Designing a minibinder against a DUF2148 domain-containing protein from Bradyrhizobium

Target sequence: MFDSARVGGHVPGLSLVDDGWRHIVCRAIARIATAVGTSPLKITAISRRSGVLRLDYDRSSSIARLPDIEAAIQYAIALAEAGSACTCERCGREGCLHQVGSELVTACVAHANGVKVREVRGFENLHVVRSFDGKRPGPIILGRYDRITDVFVAVDPRSLPAKE

Starting binder: MKVKLKIEPSKYSSSYGIDEYFRFIGDSLIIEIEDSKITYTLEIDKNKPDVDVPEVLEKIIDLFNEGKLDEAKEYAKVLLEANQ

Backbone model:
């Protein structure tokens, strides 16, 4: 599974595979592989930005340009990014965002090496994501990521707490 | 609301039509919109009296669903400028 994603030596796959986000990356790659079937698709980068996993792929691929397949790939990436935002990058246990110097890092209490970023009540794990029903893209929604079931649950923005 | 304009290089790109996603950091909604290699970061403090975060989210999501990505970027930019 991981080996099908390696191209160009640009992917930090071996080192990232040993990190706490390994299972998130494997799951995303498995979902992408299912979406593209037997067609090749290159994962061009695996990186971190502001405490969140980033997964890049070759968007010039003809298979990736098919709308339903593109939607499946993007949804798999959205789940991986959301999962990484609540998963310790070192050990894979549940984590939250910390400020470490000038950097943001998602970590559990055992690996936190900085100040926990205060969460806004009612706004935890919220993401703007294009919904996907397993076959076709749906509307862009506000989704709350559920780490246990690895899904987005749609949230009406107007149901969020007002100020106070 | 504290509004931050942030310029940083990016090593990835997206064909999704939404170059950023929204996340909350502390008391702030972070909206990251990527244009080429420049990232614009809008930090909206939910405690500022002149910003209704649910309304902002609803409007941006509506604009995205209408295919009005340039208007969504402009709306985020107006929010940034109004809070500086």
């Amino acid at each position: 599974m991981f080996d099908s994603a390696r191209v160009g030596g640009h992917v930090p796959g071996l080192s990232l595979v040993d990190d706490g986000w390994r299972h998130i990356v494997c799951r995303a790659i498995a979902r992408i592989a299912t979406a593209v079937g037997t067609s090749p698709l290159k994962i061009t980068a695996i990186s971190r930005r502001s405490g969140v996993l980033r997964l890049d792929y070759d968007r010039s691929s003809s298979i990736a340009r098919l709308p339903d397949i593109e939607a499946a790939i993007q949804y798999a990436i959205a789940l991986a990014e959301a999962g990484s935002a609540c998963t310790c990058e070192r050990c894979g246990r549940e984590g939250c965002l910390h400020q470490v110097g000038s950097e943001l890092v998602t970590a559990c209490v055992a690996h936190a090496n900085g100040v926990k970023v205060r969460e806004v009540r009612g706004f935890e794990n919220l993401h703007v994501v294009r919904s996907f029903d397993g076959k076709r893209p749906g509307p862009i929604i506000l989704g709350r990521y559920d780490r246990i079931t690895d899904v987005f649950v749609a949230v009406d923005p107007r149901s969020l707490p007002a100020k106070e | 609301m504290k509004v931050k304009l942030k310029i940083e290089p990016s090593k990835y790109s997206s064909s999704y039509g939404i170059d950023e996603y929204f996340r909350f950091i502390g008391d702030s909604l972070i909206i990251e919109i990527e244009d080429s290699k420049i990232t614009y970061t809008l930090e909206i403090d939910k405690n500022k009296p002149d910003v209704d975060v649910p309304e902002v989210l609803e409007k941006i999501i509506d604009l995205f669903n209408e295919g009005k990505l340039d208007e969504a970027k402009e709306y985020a930019k107006v929010l940034l400028e109004a809070n500086q």

None of these binders was made or tested; their structures and binding effects are all computed predictions.

1. The Y12E/I61D variant was predicted to underperform the starting design, and it was dropped. It could not be placed reliably on the target. The binder's Tyr12, in a loop, had rested on the target's Asp56, while Ile61, in the first helix, had nestled among the target's Val128, Ile140, Ile141 and Leu142. Both new residues were acidic. Burying a charge among nonpolar side chains is costly, which made Asp61 the likelier cause, although Glu12 might also have been repelled by Asp56.

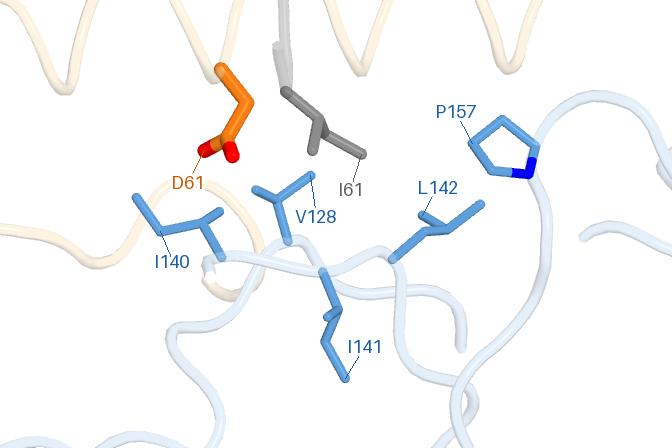
I61D laid onto the earlier pose near the target's Val128, Ile140, Ile141 and Leu142, with the old side chain gray, the new one orange and target residues blue. Throughout, dashed lines are the polar contacts of just the one model drawn; some don't hold up in repeat predictions, and the text doesn't count them.

2. R23K/V53Q was expected to weaken binding greatly and was discarded. Again no dependable pose emerged. In the binder's first strand, Arg23 had hydrogen-bonded to the backbone of the target's Ser50 and lain against Leu97; in the helix, Val53 had touched the target's Phe123. Lysine keeps the charge but lacks arginine's broad hydrogen-bonding head, and glutamine is a polar partner for an aromatic ring. Either mismatch could have been responsible.

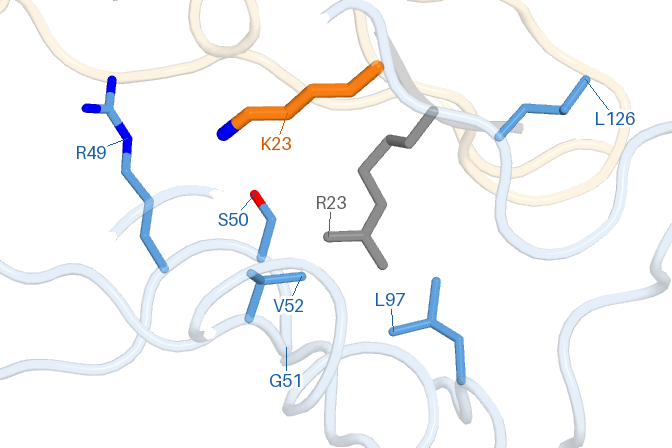
R23K, shown with target residues including Arg49, Ser50 and Leu97.

3. By the model's reckoning, I60F/F64L was a stronger binder than the starting design, and it became the best design so far. Both positions lay in the binder's helix. Residue 60 had no lasting contact with the target in either form, and Leu64 leaned on the target's Ile140 as Phe64 had. The binder's Ile25 lost its contact with the target's Leu97. These contacts did not explain the gain, though the pair may have helped the helix settle.

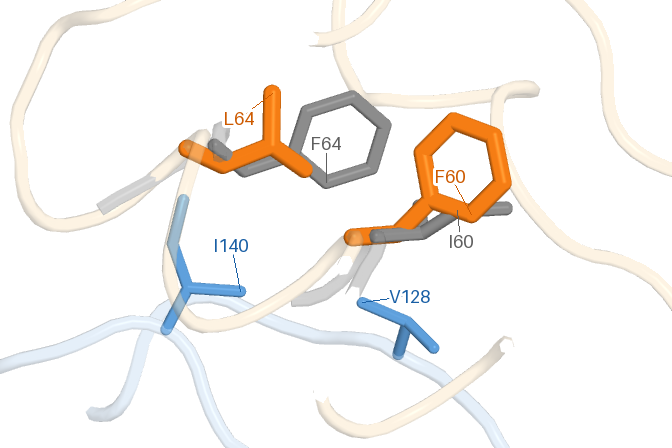
I60F and F64L, with the target's Val128 and Ile140.

4. Carrying Y16H/E58S, the binder was essentially unchanged in predicted binding, so the pair was not kept. The binder's loop residue Tyr16 had lain against the target's Arg59 and Gln74, whereas histidine only grazed Asp56 and Arg59. In the helix, Glu58 had touched the target's Pro157 and Arg158 while sitting near the like-charged Asp156; serine kept only Pro157. The binder's Asp52 also lost its salt bridge to Arg158. Relief from repulsion may have offset these losses, or the contacts may have mattered little.

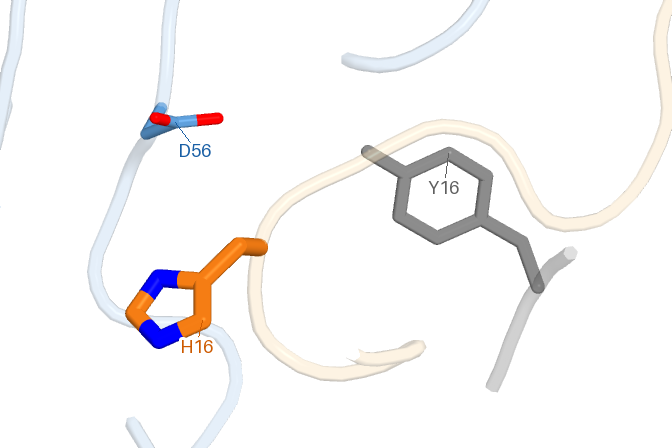
Y16H near the target's Asp56, with the old binder laid onto the new pose.

5. Here D52W/L64V lowered predicted binding sharply and was rejected. In the loop before the binder's helix, Asp52 had formed a salt bridge with the target's Arg158, whereas tryptophan lay on Ala162 and Lys163. Val64 still reached the target's Ile140, and the binder's Ile25 regained Leu97. The same bridge had vanished in trial 4 without evident cost, so the bulk of tryptophan, or valine's smaller size and poorer fit to a helix, seemed more plausible causes.

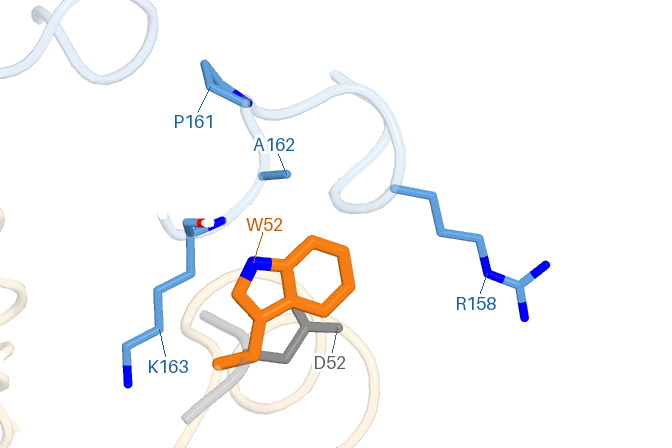
D52W, with the target's Arg158, Pro161, Ala162 and Lys163.

6. With Y12W/E32D applied, binding was presumably maintained, and the best design so far stayed as it was. The binder's Tyr12 had by now been resting on the target's Arg59, and tryptophan merely brushed Arg54. In the binder's second strand, shortening Glu32 to aspartate removed a salt bridge to the target's Arg49. Neither contact appeared essential, perhaps because polar side chains at the surface are served nearly as well by water.

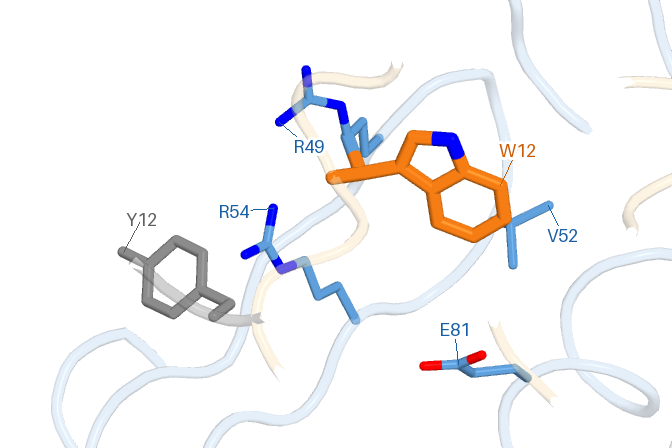
Y12W near the target's Arg49, Val52, Arg54 and Glu81, with the old binder laid onto the new pose.

7. The N65I variant fell far short of the best design so far in predicted binding and was set aside. Its position on the target was uncertain. Asn65, in the binder's helix, had fitted against the target's Pro139 and Ile140 and hydrogen-bonded to the backbone of Ile140. An isoleucine side chain cannot make that bond. Since this was the only change, the result suggested that a polar anchor was needed even in these nonpolar surroundings.

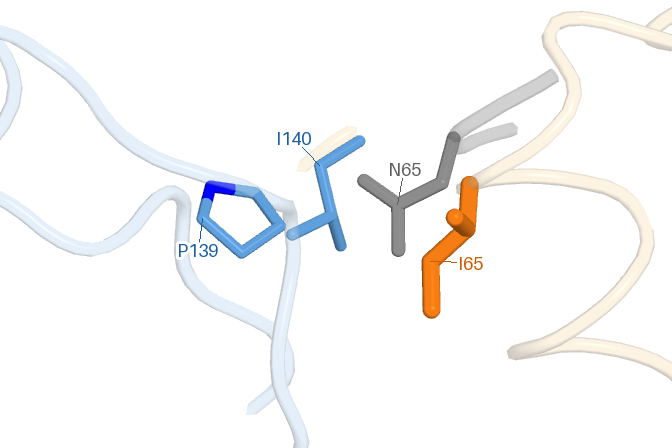
N65I, with the target's Pro139 and Ile140.

8. E20F was expected to improve binding and was carried forward. Glu20, in the binder's first strand, had formed a salt bridge with the target's Arg54. Phenylalanine instead settled against the target's Val128 and Ile140, the patch also used by the binder's helix. A nonpolar residue seemed to suit this position better than an acid, plausibly because shielding such a patch from water was worth more than the ion pair.

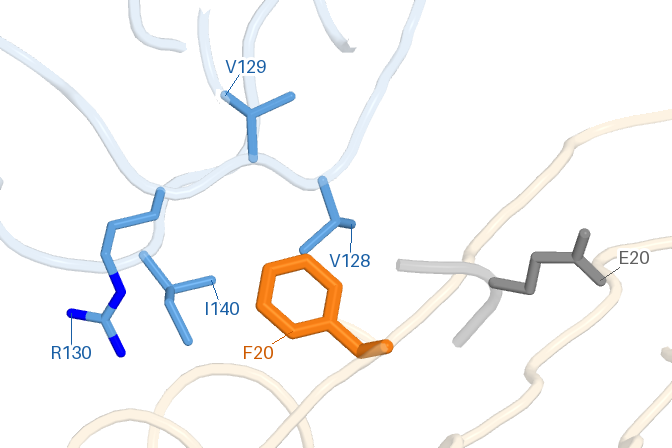
E20F near the target's Val128, Val129, Arg130 and Ile140, with the old binder laid onto the new pose.

9. N65I, now on the design containing Phe20, gave a much weaker binder by the model's reckoning and was not adopted. Ile65 touched the target's Ile140 but lacked both the Pro139 contact and the backbone hydrogen bond. Elsewhere, the binder's Ile18 and Tyr21 picked up the target's Ile140 and Arg54, respectively, while its Asp19 lost a salt bridge to Arg59. Added packing apparently could not replace what asparagine had provided.

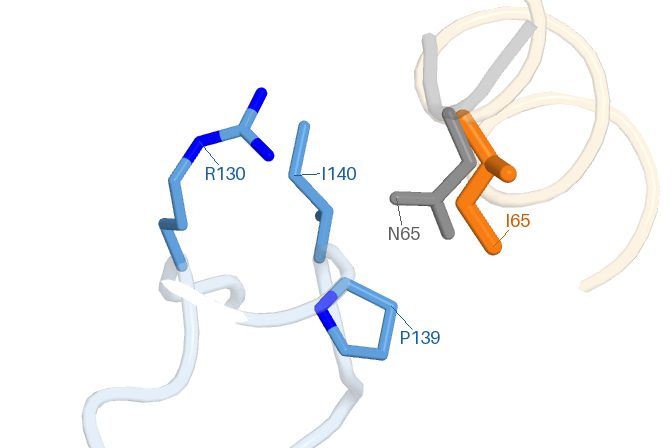
N65I, with the target's Arg130, Pro139 and Ile140.

10. Carrying S14Y/Y21R, the binder was predicted to bind about as well as the best design so far, which was retained. The binder's loop residue Ser14 had skimmed the target's Arg59 and Glu70, and tyrosine found no stable partner. In the first strand, Tyr21 had only brushed the target's Glu81; arginine formed a salt bridge with it but also approached the positive Arg54. Attraction and repulsion may have cancelled. The binder's Arg23 also slipped off the target's Ser50.

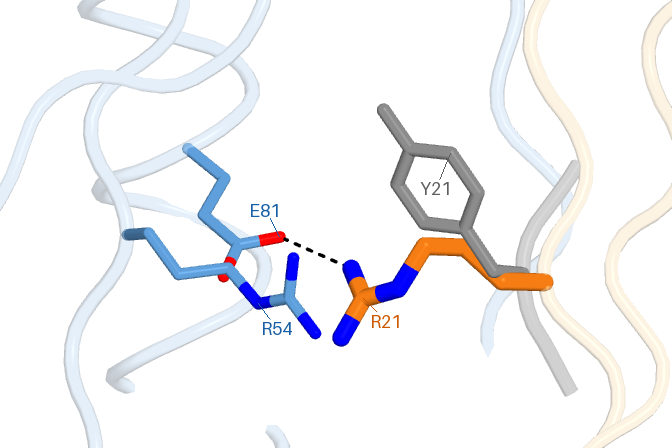
Y21R, with the target's Arg54 and Glu81.

11. Here F20L/E43N kept predicted binding steady and was not taken up. The binder's Leu20 lost the contacts that phenylalanine had made with the target's Val128 and Ile140, and residue 43, in the third strand, had no regular partner before or after. The pose shifted, with the binder's Glu8 gaining a salt bridge to the target's Arg49 and its Asp19 losing one to Arg59. The ring's particular contacts thus seemed dispensable, and removing the acid may have been part of the benefit in trial 8.

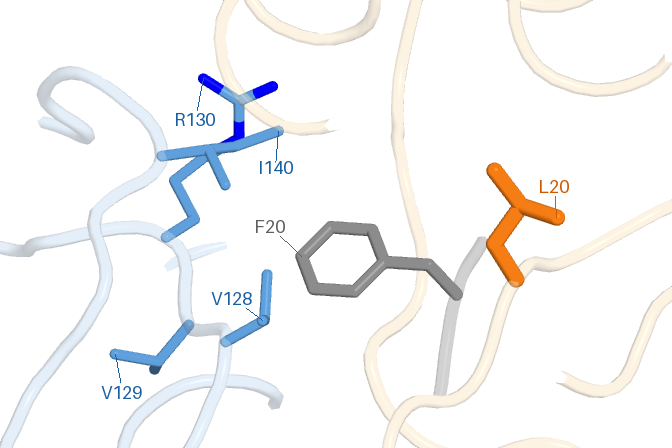
F20L, with the target's Val128, Val129, Arg130 and Ile140.

12. With F20M/K46L applied, binding was presumably enhanced, and this became the best design so far. The binder's Met20 did not hold phenylalanine's contacts. However, its loop residue 46, which as lysine had just grazed the target's Lys163, now packed as leucine against Val120 and Phe123. The pose moved: the target's Leu142 gained the binder's Phe24 and lost Leu57, while the binder's Asp19 and Ile25 parted from the target's Arg59 and Leu104, respectively. Leucine's new nonpolar contacts were a plausible source of the gain, but K46L was never tried alone.

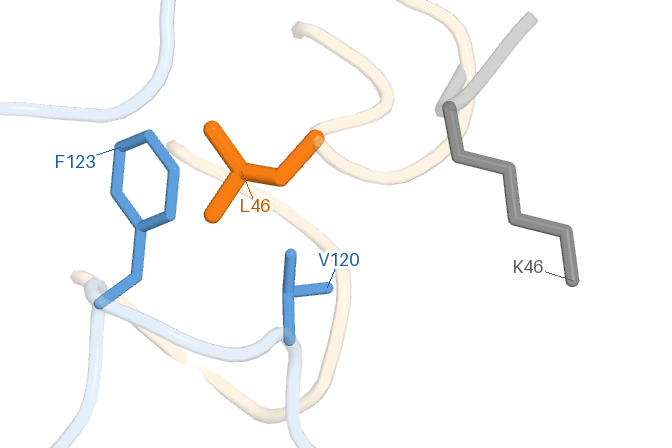
K46L near the target's Val120 and Phe123, with the old binder laid onto the new pose.

13. The D52E variant paralleled the best design so far in predicted binding and was left behind. In this pose the binder's Asp52 had no persistent partner. The longer glutamate reached the target's Lys163, but it lay against that residue without forming a salt bridge. Such a touch between flexible loop side chains probably added little.

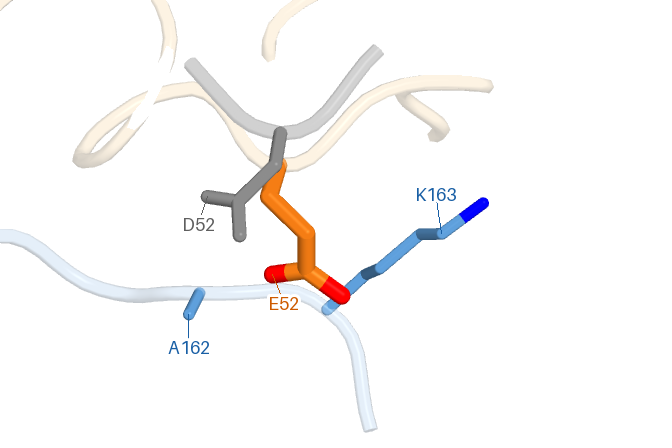
D52E, with the target's Ala162 and Lys163.

14. M20F/G67Y was expected to improve binding, and both changes were kept. Neither position held a consistent contact with the target before or after, so the restored Phe20 did not recover its earlier packing. Tyr67 lay in a loop just beyond the binder's first helix. The pose shifted again, but the contacts offered no explanation for the gain, and neither change could be credited separately.

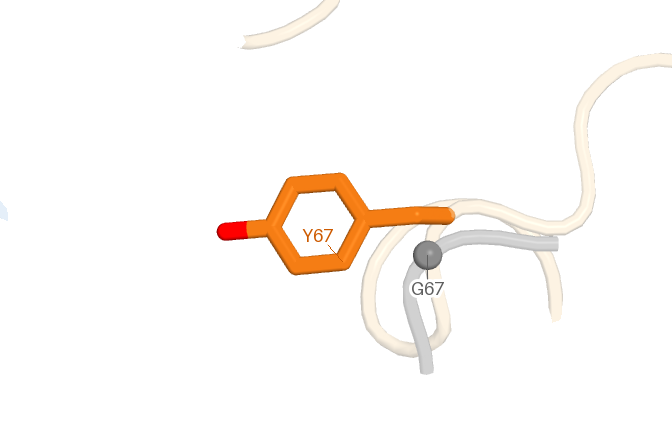
G67Y, with no target residue close enough to be drawn.

15. By the model's reckoning, F22M/V53I was a weaker binder than the best design so far, and it was discarded. In the binder's first strand, Met22 still met the target's Val128, and in the helix Ile53 still met Phe123. The binder's Phe24 lost the target's His127, while its Asp52 regained the bridge to Arg158. With the same partners retained, shape may have been the issue: methionine is more flexible than a flat ring, and isoleucine is bulkier than valine.

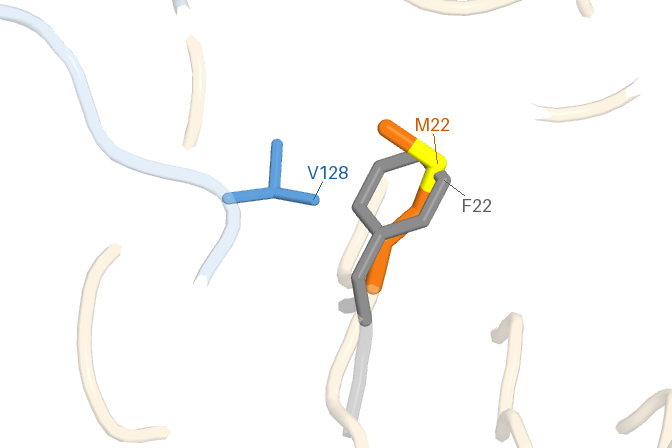
F22M, with the target's Val128.

16. Carrying I7V/G17E, the binder was unchanged in predicted binding, and the pair went no further. Both positions lay in binder loops and made no sustained contact with the target in either form, which probably explained the tolerance. The salt bridge between the binder's Asp52 and the target's Arg158 reappeared, again without a net benefit.

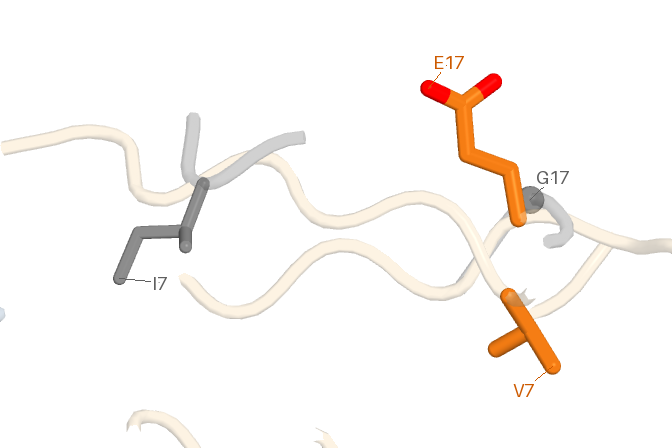
I7V and G17E, with the old binder laid onto the new pose and no target residue near enough to be drawn.

17. Here V3I/E58I held predicted binding level and was not kept. Near the binder's N terminus, Ile3 reached the target's Gln99, where valine had touched nothing consistently. Ile58 preserved the packing on the target's Pro157 and Arg158 but gave up both a salt bridge to Arg158 and the unfavorable closeness to Asp156, effects that may have balanced. The binder's Arg23, Ile25 and Pro54 gained contacts with the target's Ser50 backbone, Leu97 and Pro157, respectively, to no clear advantage.

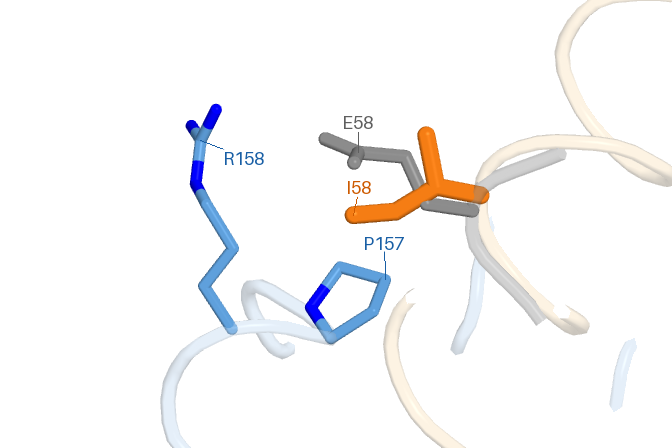
E58I, with the target's Pro157 and Arg158.

The best design overall came from trial 14 and differed from the start by E20F/K46L/I60F/F64L/G67Y. It was predicted to bind far better than the starting design, with a confidently modelled interface.

Final binder: MKVKLKIEPSKYSSSYGIDFYFRFIGDSLIIEIEDSKITYTLEIDLNKPDVDVPEVLEKFIDLLNEYKLDEAKEYAKVLLEANQ

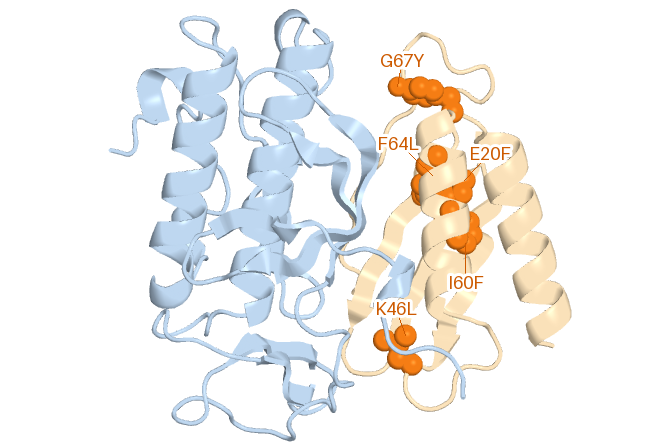
The whole final complex, with the target pale blue, the binder pale orange and the side chains that differ from the start as orange spheres.

The predictions favored nonpolar cover for two neighboring parts of the target. Its strand residues Val128, Ile140 and Leu142 were covered by the binder's Phe22, Phe24, Ile61 and Leu64. Its loop residues Val120 and Phe123 were covered by the binder's Leu46, with Phe24 and Val53 also meeting Phe123. The modelled interface suggested aromatic rings at binder positions 22 and 24, aliphatic side chains at 46, 61 and 64, and a compact one at 53. Position 20 did better with a nonpolar residue than with glutamate, even though it ended without a firm contact.

The best-supported polar requirement was the binder's Asn65, bonded to the backbone of the target's Ile140. The binder's Asp27 and Asp50 added backbone hydrogen bonds with the target's Arg118 and Lys163, and its Pro54 lay on Leu160, Pro161 and Ala162, but none of these three was varied. Salt bridges from binder positions 32, 52 and 58 appeared optional.

Above all, the predictions argued against isoleucine at binder position 65. Less certainly, because the changes came in pairs, they argued against an acid at 61, a polar or larger residue at 53, methionine at 22, lysine at 23, tryptophan at 52 and valine at 64.